# Mutating a minibinder against toxin HigB-1

The target is the bacterial toxin HigB-1: MVIRSFKDRNTKQFFENEKIPRKIGWAFVNKIAKRKLDMLHYAKNLQDLKSPPSNWLERFKGDLKGYYSIRINNQWRIIFEWDIEPFNVKIIEYH

The starting design is a minibinder of 65 residues: QEEDEDYDFTDEDLKLAAEYYYSKPKKLGSSYISESIKSFREVLPNISEENIKKFRKFLKELKAQ

Structure prediction before any mutation:
């Protein structure tokens, strides 16, 4: 498994078991979320995630220091840490 | 304009969106349906009018419950 771990159960169940969570704000963009998680799964290095540019690969400061993010849309991001492979992966709302 | 906004939404996707946006707090004196559509368009500014019509239909179904 190329994604080493998830930070929450909803993201884990969605990626591993295709379980779409109910009453979760990103559920309606689940196909985009799946495509972006697949990008994490297949990335050989962090720089692979700079493409496409709409990923807006960023490193967080403050409370999420040590995390990177790629965007699902204007409201939702995937956060993750990186050491050889992505880990502690979670879909979050972030403006 | 974001590339991901050409994504083909299913009826189930739009129903999930309707359930989420309809459940959110609304400003005093505003229509739940109107505010939900406004919020949806802000997240997906290039969404097709066909998908908006389906989203509105599902919002009306929730209101009728």
């Amino acid at each position: 498994m190329v994604i080493r771990s998830f930070k929450d159960r909803n993201t884990k169940q969605f990626f591993e078991n295709e379980k779409i969570p109910r009453k979760i704000g990103w559920a309606f963009v689940n196909k985009i979320a799946k495509r972006k998680l697949d990008m994490l799964h297949y990335a050989k290095n962090l720089q692979d995630l700079k493409s496409p540019p709409s990923n807006w690969l960023e490193r967080f400061k403050g409370d999420l220091k040590g995390y990177y993010s790629i965007r699902i849309n204007n409201q939702w991001r995937i956060i993750f840490e990186w050491d050889i492979e992505p880990f502690n992966v979670k879909i979050i709302e972030y403006h | 304009q974001e590339e991901d906004e050409d994504y083909d939404f299913t009826d189930e996707d739009l129903k999930l969106a309707a359930e989420y946006y309809y459940s959110k707090p609304k400003k005093l004196g505003s229509s739940y349906i109107s505010e939900s559509i406004k919020s949806f368009r802000e997240v997906l500014p290039n969404i097709s009018e066909e998908n908006i019509k389906k989203f509105r239909k599902f919002l009306k179904e929730l209101k009728a419950q």

The site centers on target Phe28, which is surrounded by binder Phe9, Leu16, Ala17, Tyr21, Phe40 and Leu44. Nearby, binder Asp4 and Asp13 form salt bridges with target Arg35 and Lys31, respectively, and binder Tyr7 rests on target Lys31 and Ile32. Binder Tyr20 covers target Ile24 and Gly25, while binder Tyr21 and Val43 meet target Gln75.

All structures and effects on binding described here are computed, not measured. Each mutant is made from the working design, the best binder so far.

Mutant 1. Against the starting design, Tyr21 to Leu with Pro45 to Thr is predicted to give a poorer binder. Binder Tyr21 contacts target Phe28 and hydrogen-bonds to target Gln75, while Pro45 only grazes target Asn74. The mutant cannot be placed reliably. Leucine's lack of a hydroxyl may matter, but either mutation could be responsible.

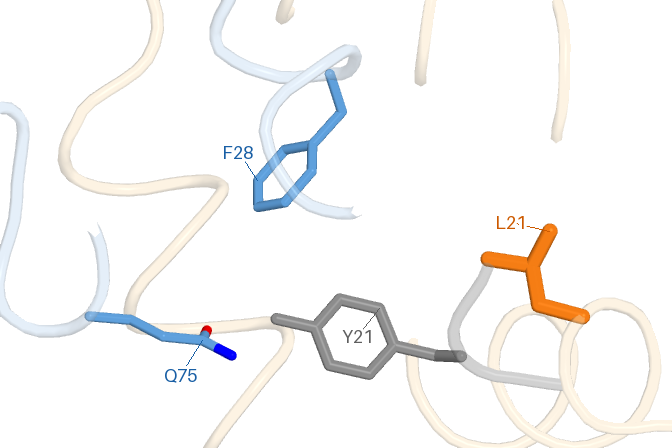
Tyr21 to Leu on the earlier pose, with the old side chain gray, the new one orange, and target Phe28 and Gln75 blue. Dashes in these pictures mark polar contacts in a single prediction; the text counts only contacts that most of the models share.

Mutant 2. Tyr20 to Glu with Glu42 to Asp makes predicted binding weaker. Binder Tyr20 lies over target Ile24 and Gly25, whereas Glu42 hardly reaches target Asn74. No dependable complex emerges, plausibly because a carboxylate is a poor substitute for a broad ring on that surface.

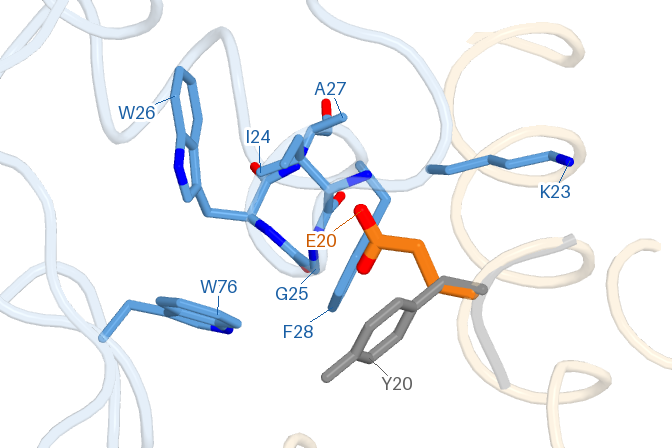
Tyr20 to Glu on the earlier pose, near target Ile24, Gly25 and Trp76.

Mutant 3. Compared with the working design, Glu2 to Gln with Leu16 to Asn ranks lower for predicted binding. Binder Glu2 has no lasting contact, but Leu16 sits against target Ala27 and Phe28. A polar amide probably suits this nonpolar patch less well, although the mutant's placement is uncertain.

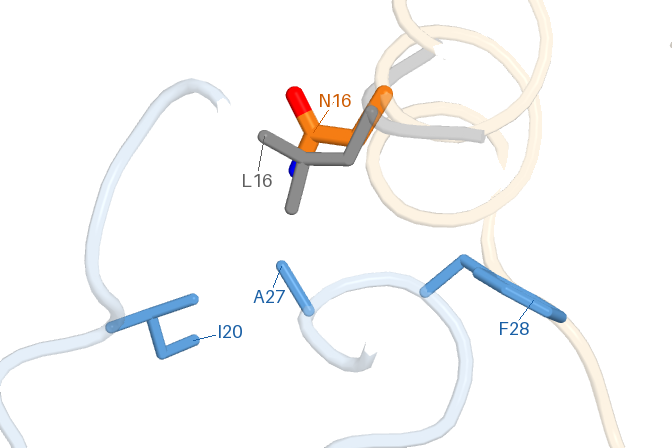
Leu16 to Asn beside target Ile20, Ala27 and Phe28.

Mutant 4. Calculations indicate that Asp4 to Phe with Tyr21 to Val disfavors complex formation. Phenylalanine cannot keep the salt bridge to target Arg35, and valine cannot keep the hydrogen bond to target Gln75. With two changes and no trustworthy structure, the cost cannot be divided between them.

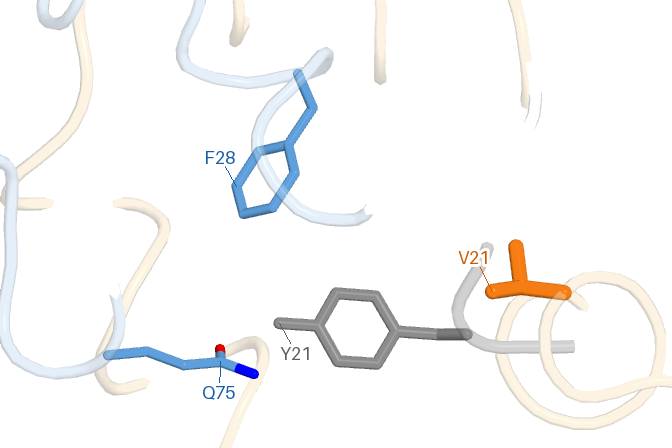
Tyr21 to Val on the earlier pose, with target Phe28 and Gln75.

Mutant 5. For binding, Lys24 to Ile is predicted to be harmful. Binder Lys24, on the first helix, has no consistent partner in the starting complex, and the mutant has no clear pose. The contacts do not explain this loss.

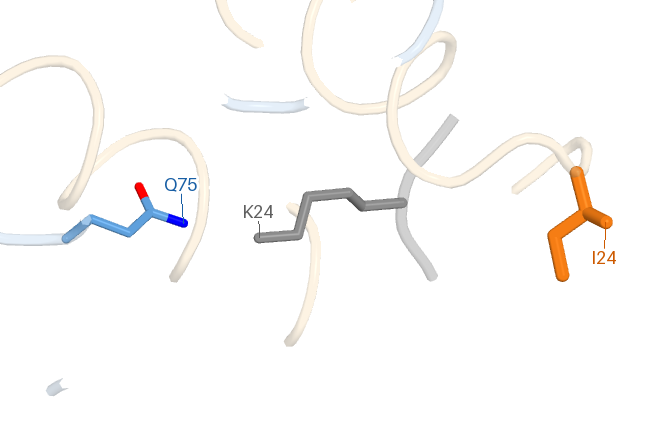
Lys24 to Ile on the earlier pose, near target Gln75.

Mutant 6. Tyr7 to Ile with Pro45 to Met is expected to leave a poorer binder than the working design. Binder Tyr7 leans on target Lys31 and Ile32 and hydrogen-bonds to the backbone of that lysine, while binder Pro45 is peripheral. Losing the ring and hydroxyl is a plausible cause, but the new contacts are unresolved.

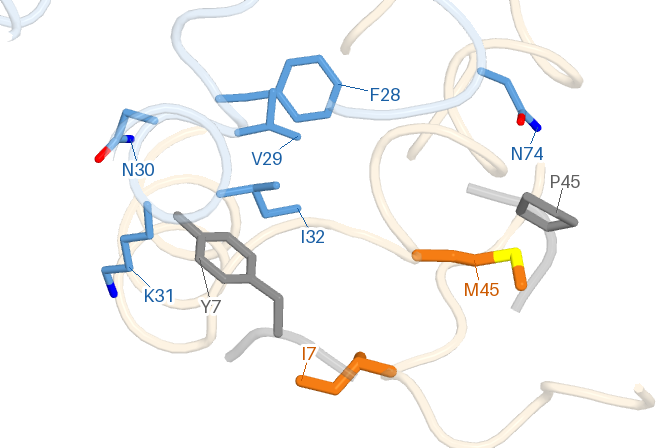
Tyr7 to Ile and Pro45 to Met on the earlier pose, near target Lys31, Ile32 and Asn74.

Mutant 7. Asp13 to Glu with Tyr20 to Leu weakens modelled binding. Binder Asp13 engages target Asn30 and Lys31, and a longer acid may fit them less well. Leucine may also cover target Ile24 and Gly25 less fully than tyrosine. The pose is too uncertain to test either idea.

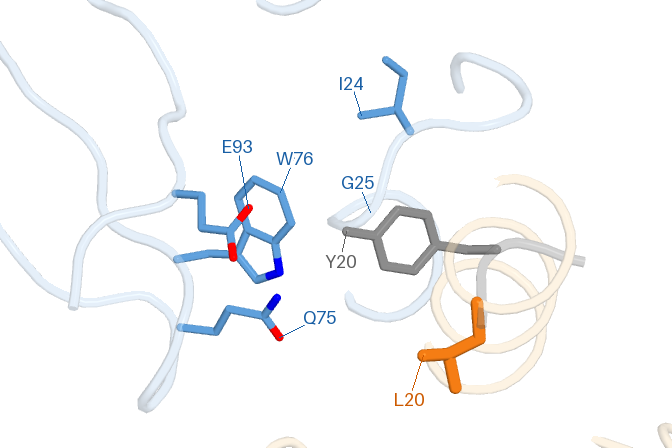
Tyr20 to Leu on the earlier pose, near target Ile24, Gly25, Trp76 and Glu93.

Mutant 8. Benchmarked against the working design, Asp13 to Lys ranks higher for predicted binding. Position 13 trades its polar bonds with target Asn30 and Lys31 for packing against target Ile20 and Ala27, presumably through lysine's hydrocarbon stem. The binder shifts, so that its Asp6 reaches target Ile32 and Arg35, its Tyr7 leaves target Lys31 for Phe28, and its Ala17 loses contact with that ring. The gain may come from this repositioning. Lys13 is carried forward.

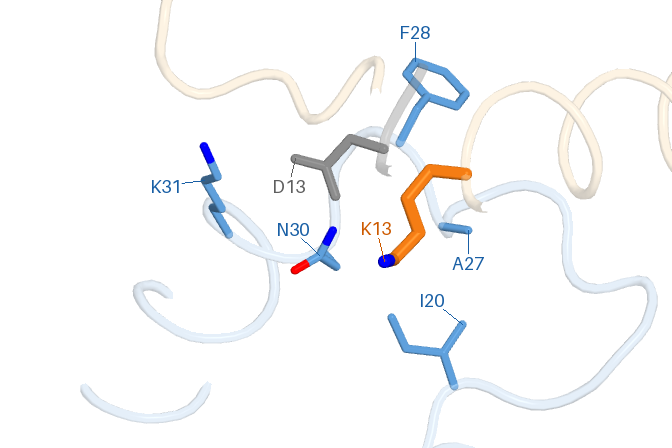
Asp13 to Lys among target Ile20, Ala27, Phe28, Asn30 and Lys31.

Mutant 9. Tyr20 to Glu with Val43 to Thr is calculated to strongly disfavor the complex. Binder Tyr20 now also contacts target Trp76 and hydrogen-bonds to target Glu93, which a glutamate could repel. Threonine adds polarity where binder Val43 meets target Gln75. No reliable pose is found.

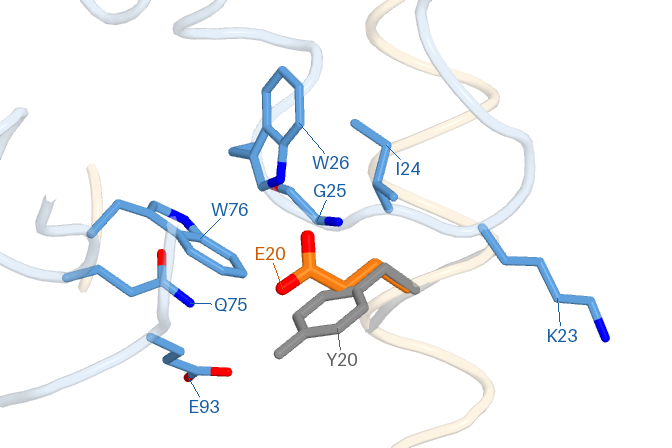
Tyr20 to Glu on the earlier pose, facing target Ile24, Trp76 and Glu93.

Mutant 10. For predicted binding, Thr10 to Ser is about neutral. Neither small hydroxyl side chain keeps contact with the target from this loop. Binder Glu19 picks up contacts with target Lys23, without evident benefit, so Thr10 stays.

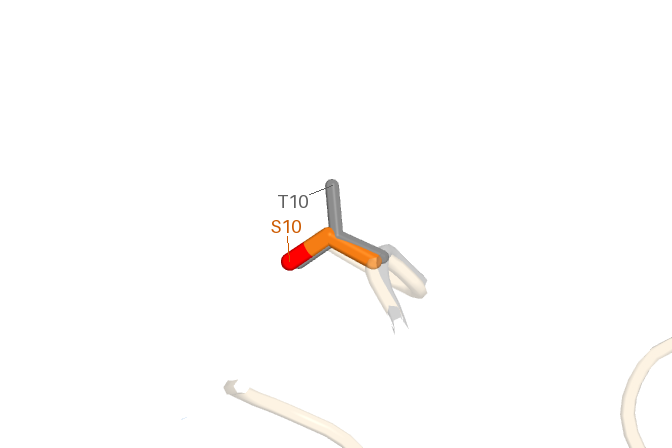
Thr10 to Ser, with no target residue close enough to draw.

Mutant 11. Against the working design, Lys63 to Leu is predicted to give a far poorer binder. Binder Lys63, on the third helix, has no regular contact with the target, yet the mutant cannot be placed with confidence. The contacts offer no explanation.

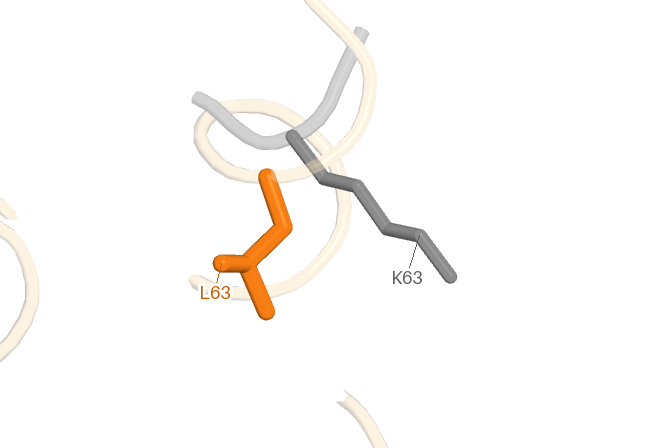
Lys63 to Leu, with no target residue nearby.

Mutant 12. Lys13 to Asn with Lys63 to Leu makes predicted binding much stronger. Binder Asn13 gives up target Ile20 but hydrogen-bonds to the backbone of target Ala27 and nestles against Ala27 and Phe28. Binder Tyr7 gains a hydrogen bond to target Asn73, and binder Ala17 regains target Phe28. Leu63 stays out of the interface. Only Asn13 distinguishes this mutant from mutant 11, which points to the short, neutral amide as the source of the gain. Both mutations are carried forward.

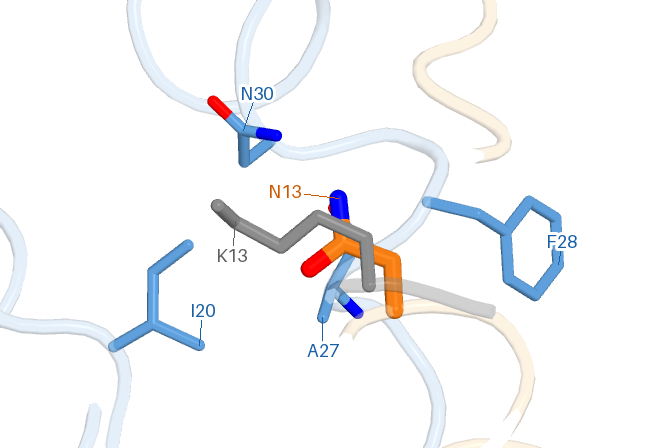
Lys13 to Asn beside target Ile20, Ala27, Phe28 and Asn30.

Mutant 13. Beside the new working design, Tyr7 to Trp ranks far lower for computed binding. Binder Tyr7 fits against target Val29 and Ile32 while bonding to target Asn73. The mutant has no settled pose, which suggests that a bulkier ring without the hydroxyl cannot do both jobs.

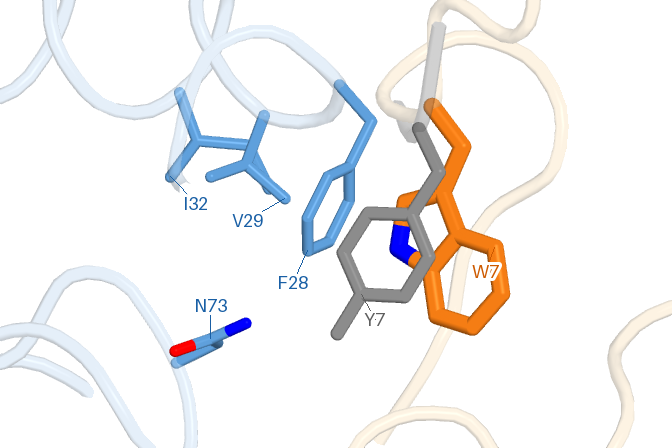
Tyr7 to Trp among target Phe28, Val29, Ile32 and Asn73.

Mutant 14. Calculations indicate that Asp8 to Thr with Lys24 to Leu strongly disfavors binding. In the working design, binder Asp8 pairs backbone to backbone with target Phe28, hydrogen-bonds to target Asn30 and touches target Lys31. Binder Lys24 now forms a salt bridge with target Glu93. Leucine cannot make that bridge, and branched threonine may distort the loop, but the mutant's structure is too doubtful to separate these effects.

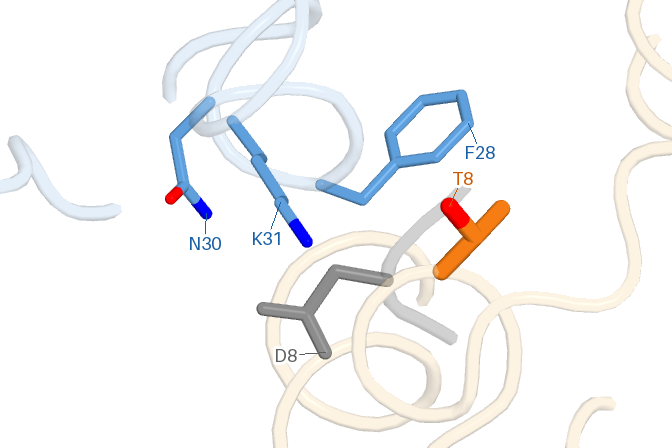
Asp8 to Thr beside target Phe28, Asn30 and Lys31.

Mutant 15. For modelled binding, Tyr7 to Met with Leu44 to Phe is very harmful. Methionine lacks the hydroxyl that tyrosine offers target Asn73, and phenylalanine adds bulk where binder Leu44 meets target Phe28. Either could explain why no convincing complex appears.

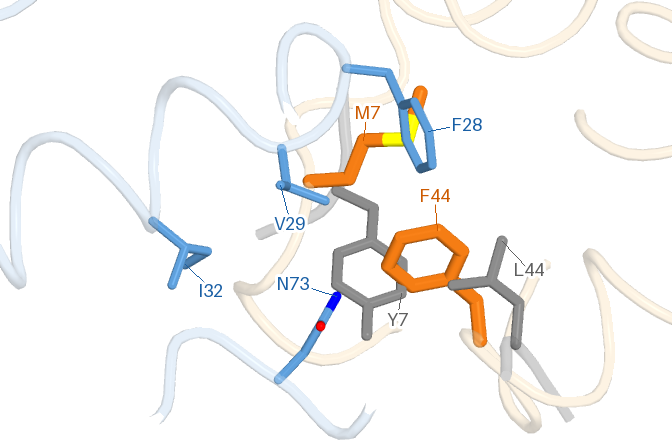
Tyr7 to Met and Leu44 to Phe, with target Phe28, Val29, Ile32 and Asn73.

Mutant 16. Asn13 to Glu with Val43 to Ile is predicted to leave a much poorer binder. Binder Ile43 still contacts target Gln75, but Glu13 loses the backbone bond to target Ala27 and only brushes target Phe28, Asn30 and Lys31. The pose moves, pulling binder Asp6 off target Ile32 and Arg35, and binder Tyr7 off target Val29. New contacts from binder Tyr7 to target Lys31 and binder Glu19 to target Arg22 do not compensate. Position 13 is the likelier cause, though it is not tested alone.

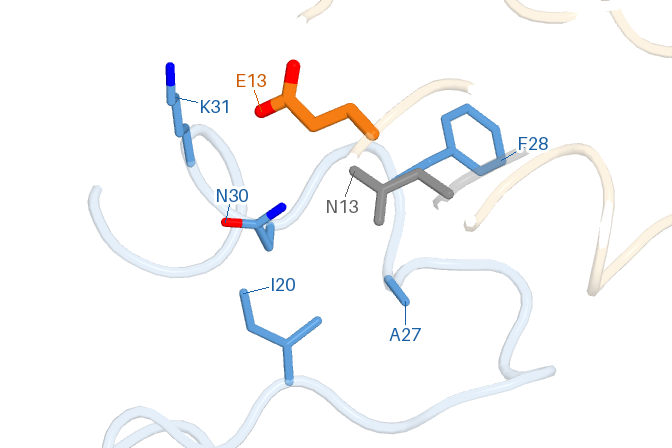
Asn13 to Glu near target Ala27, Phe28, Asn30 and Lys31.

Mutant 17. Leu44 to Phe alone makes predicted binding much weaker. Binder Leu44 helps enclose target Phe28, and its replacement leaves the pose undetermined. Both side chains are hydrophobic, so the larger, rigid ring probably fails on shape.

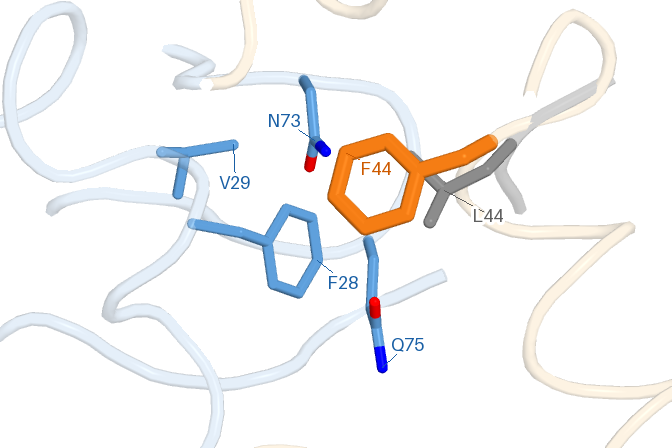
Leu44 to Phe on the earlier pose, with target Phe28, Val29, Asn73 and Gln75.

Mutant 18. Compared with the working design, Pro25 to Phe ranks higher for predicted binding. Neither residue holds a contact with the target, so the interface does not explain the gain. Replacing proline might benefit the binder's first helix. Phe25 is carried forward.

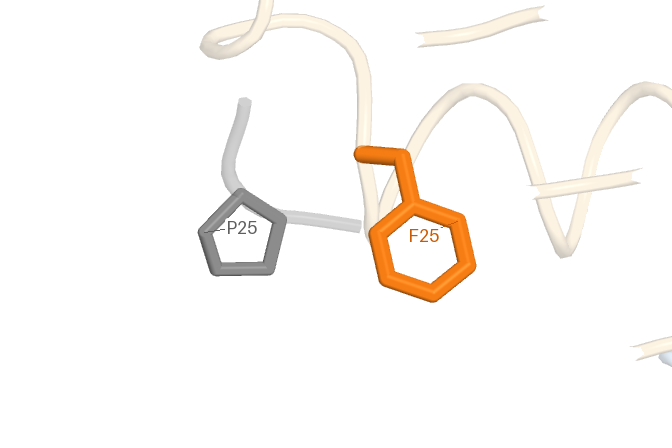
Pro25 to Phe, with the old binder laid onto the new pose and no target residue nearby.

Mutant 19. Glu42 to Leu is calculated to disfavor complex formation. This position on the binder's second helix has no persistent partner before or after the change, so the contacts leave the result unexplained. Glu42 stays.

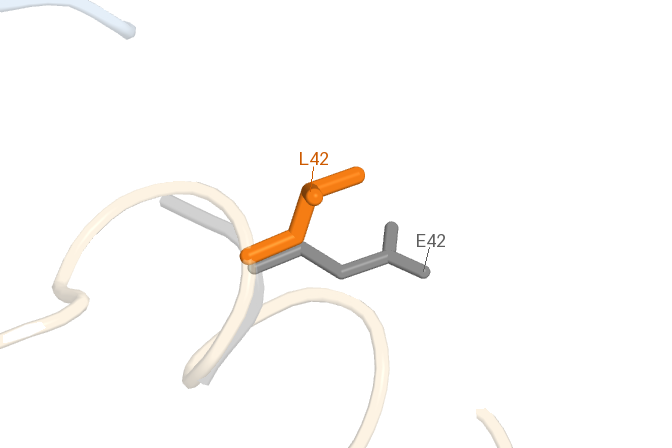
Glu42 to Leu, with no target residue in range.

The best design overall is mutant 18, which carries Asp13 to Asn, Pro25 to Phe and Lys63 to Leu. It is predicted to bind far better than the start, with a confidently modelled interface.

Its sequence is: QEEDEDYDFTDENLKLAAEYYYSKFKKLGSSYISESIKSFREVLPNISEENIKKFRKFLKELLAQ

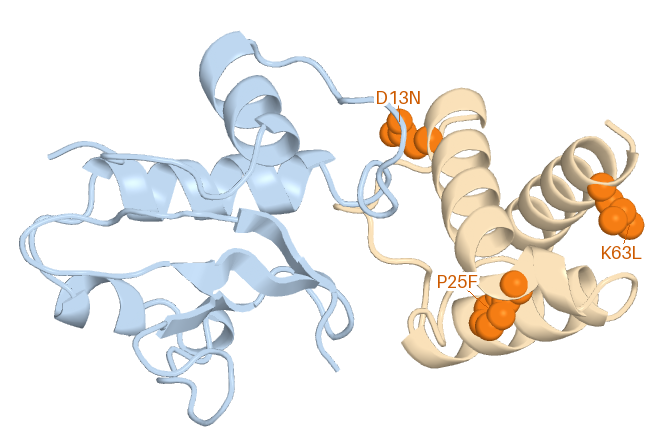
The final complex, with the target pale blue, the binder pale orange and the mutated side chains as orange spheres.

Against HigB-1, the predictions favor a snug nonpolar enclosure for target Ala27 and Phe28, supplied by binder Phe9, Leu16, Ala17, Phe40 and Leu44. At binder position 13 they prefer asparagine, a short neutral side chain that can bond to the target backbone. They also favor keeping the binder's interface tyrosines, with Tyr7 packing on target Val29 and Ile32 and bonding to Asn73, Tyr20 covering target Ile24, Gly25 and Trp76 and bonding to Glu93, and Tyr21 bonding to target Gln75 alongside binder Val43. Around these, binder Asp6 and Lys24 pair with the opposite charges of target Arg35 and Glu93, and binder Asp8 ties its loop to target Phe28 and Asn30.

The predictions argue most directly against larger rings at binder positions 7 and 44. Acids at positions 13 and 20, a polar residue at 16 and aliphatic residues at 21 also fare poorly, although most of that evidence comes from paired mutations.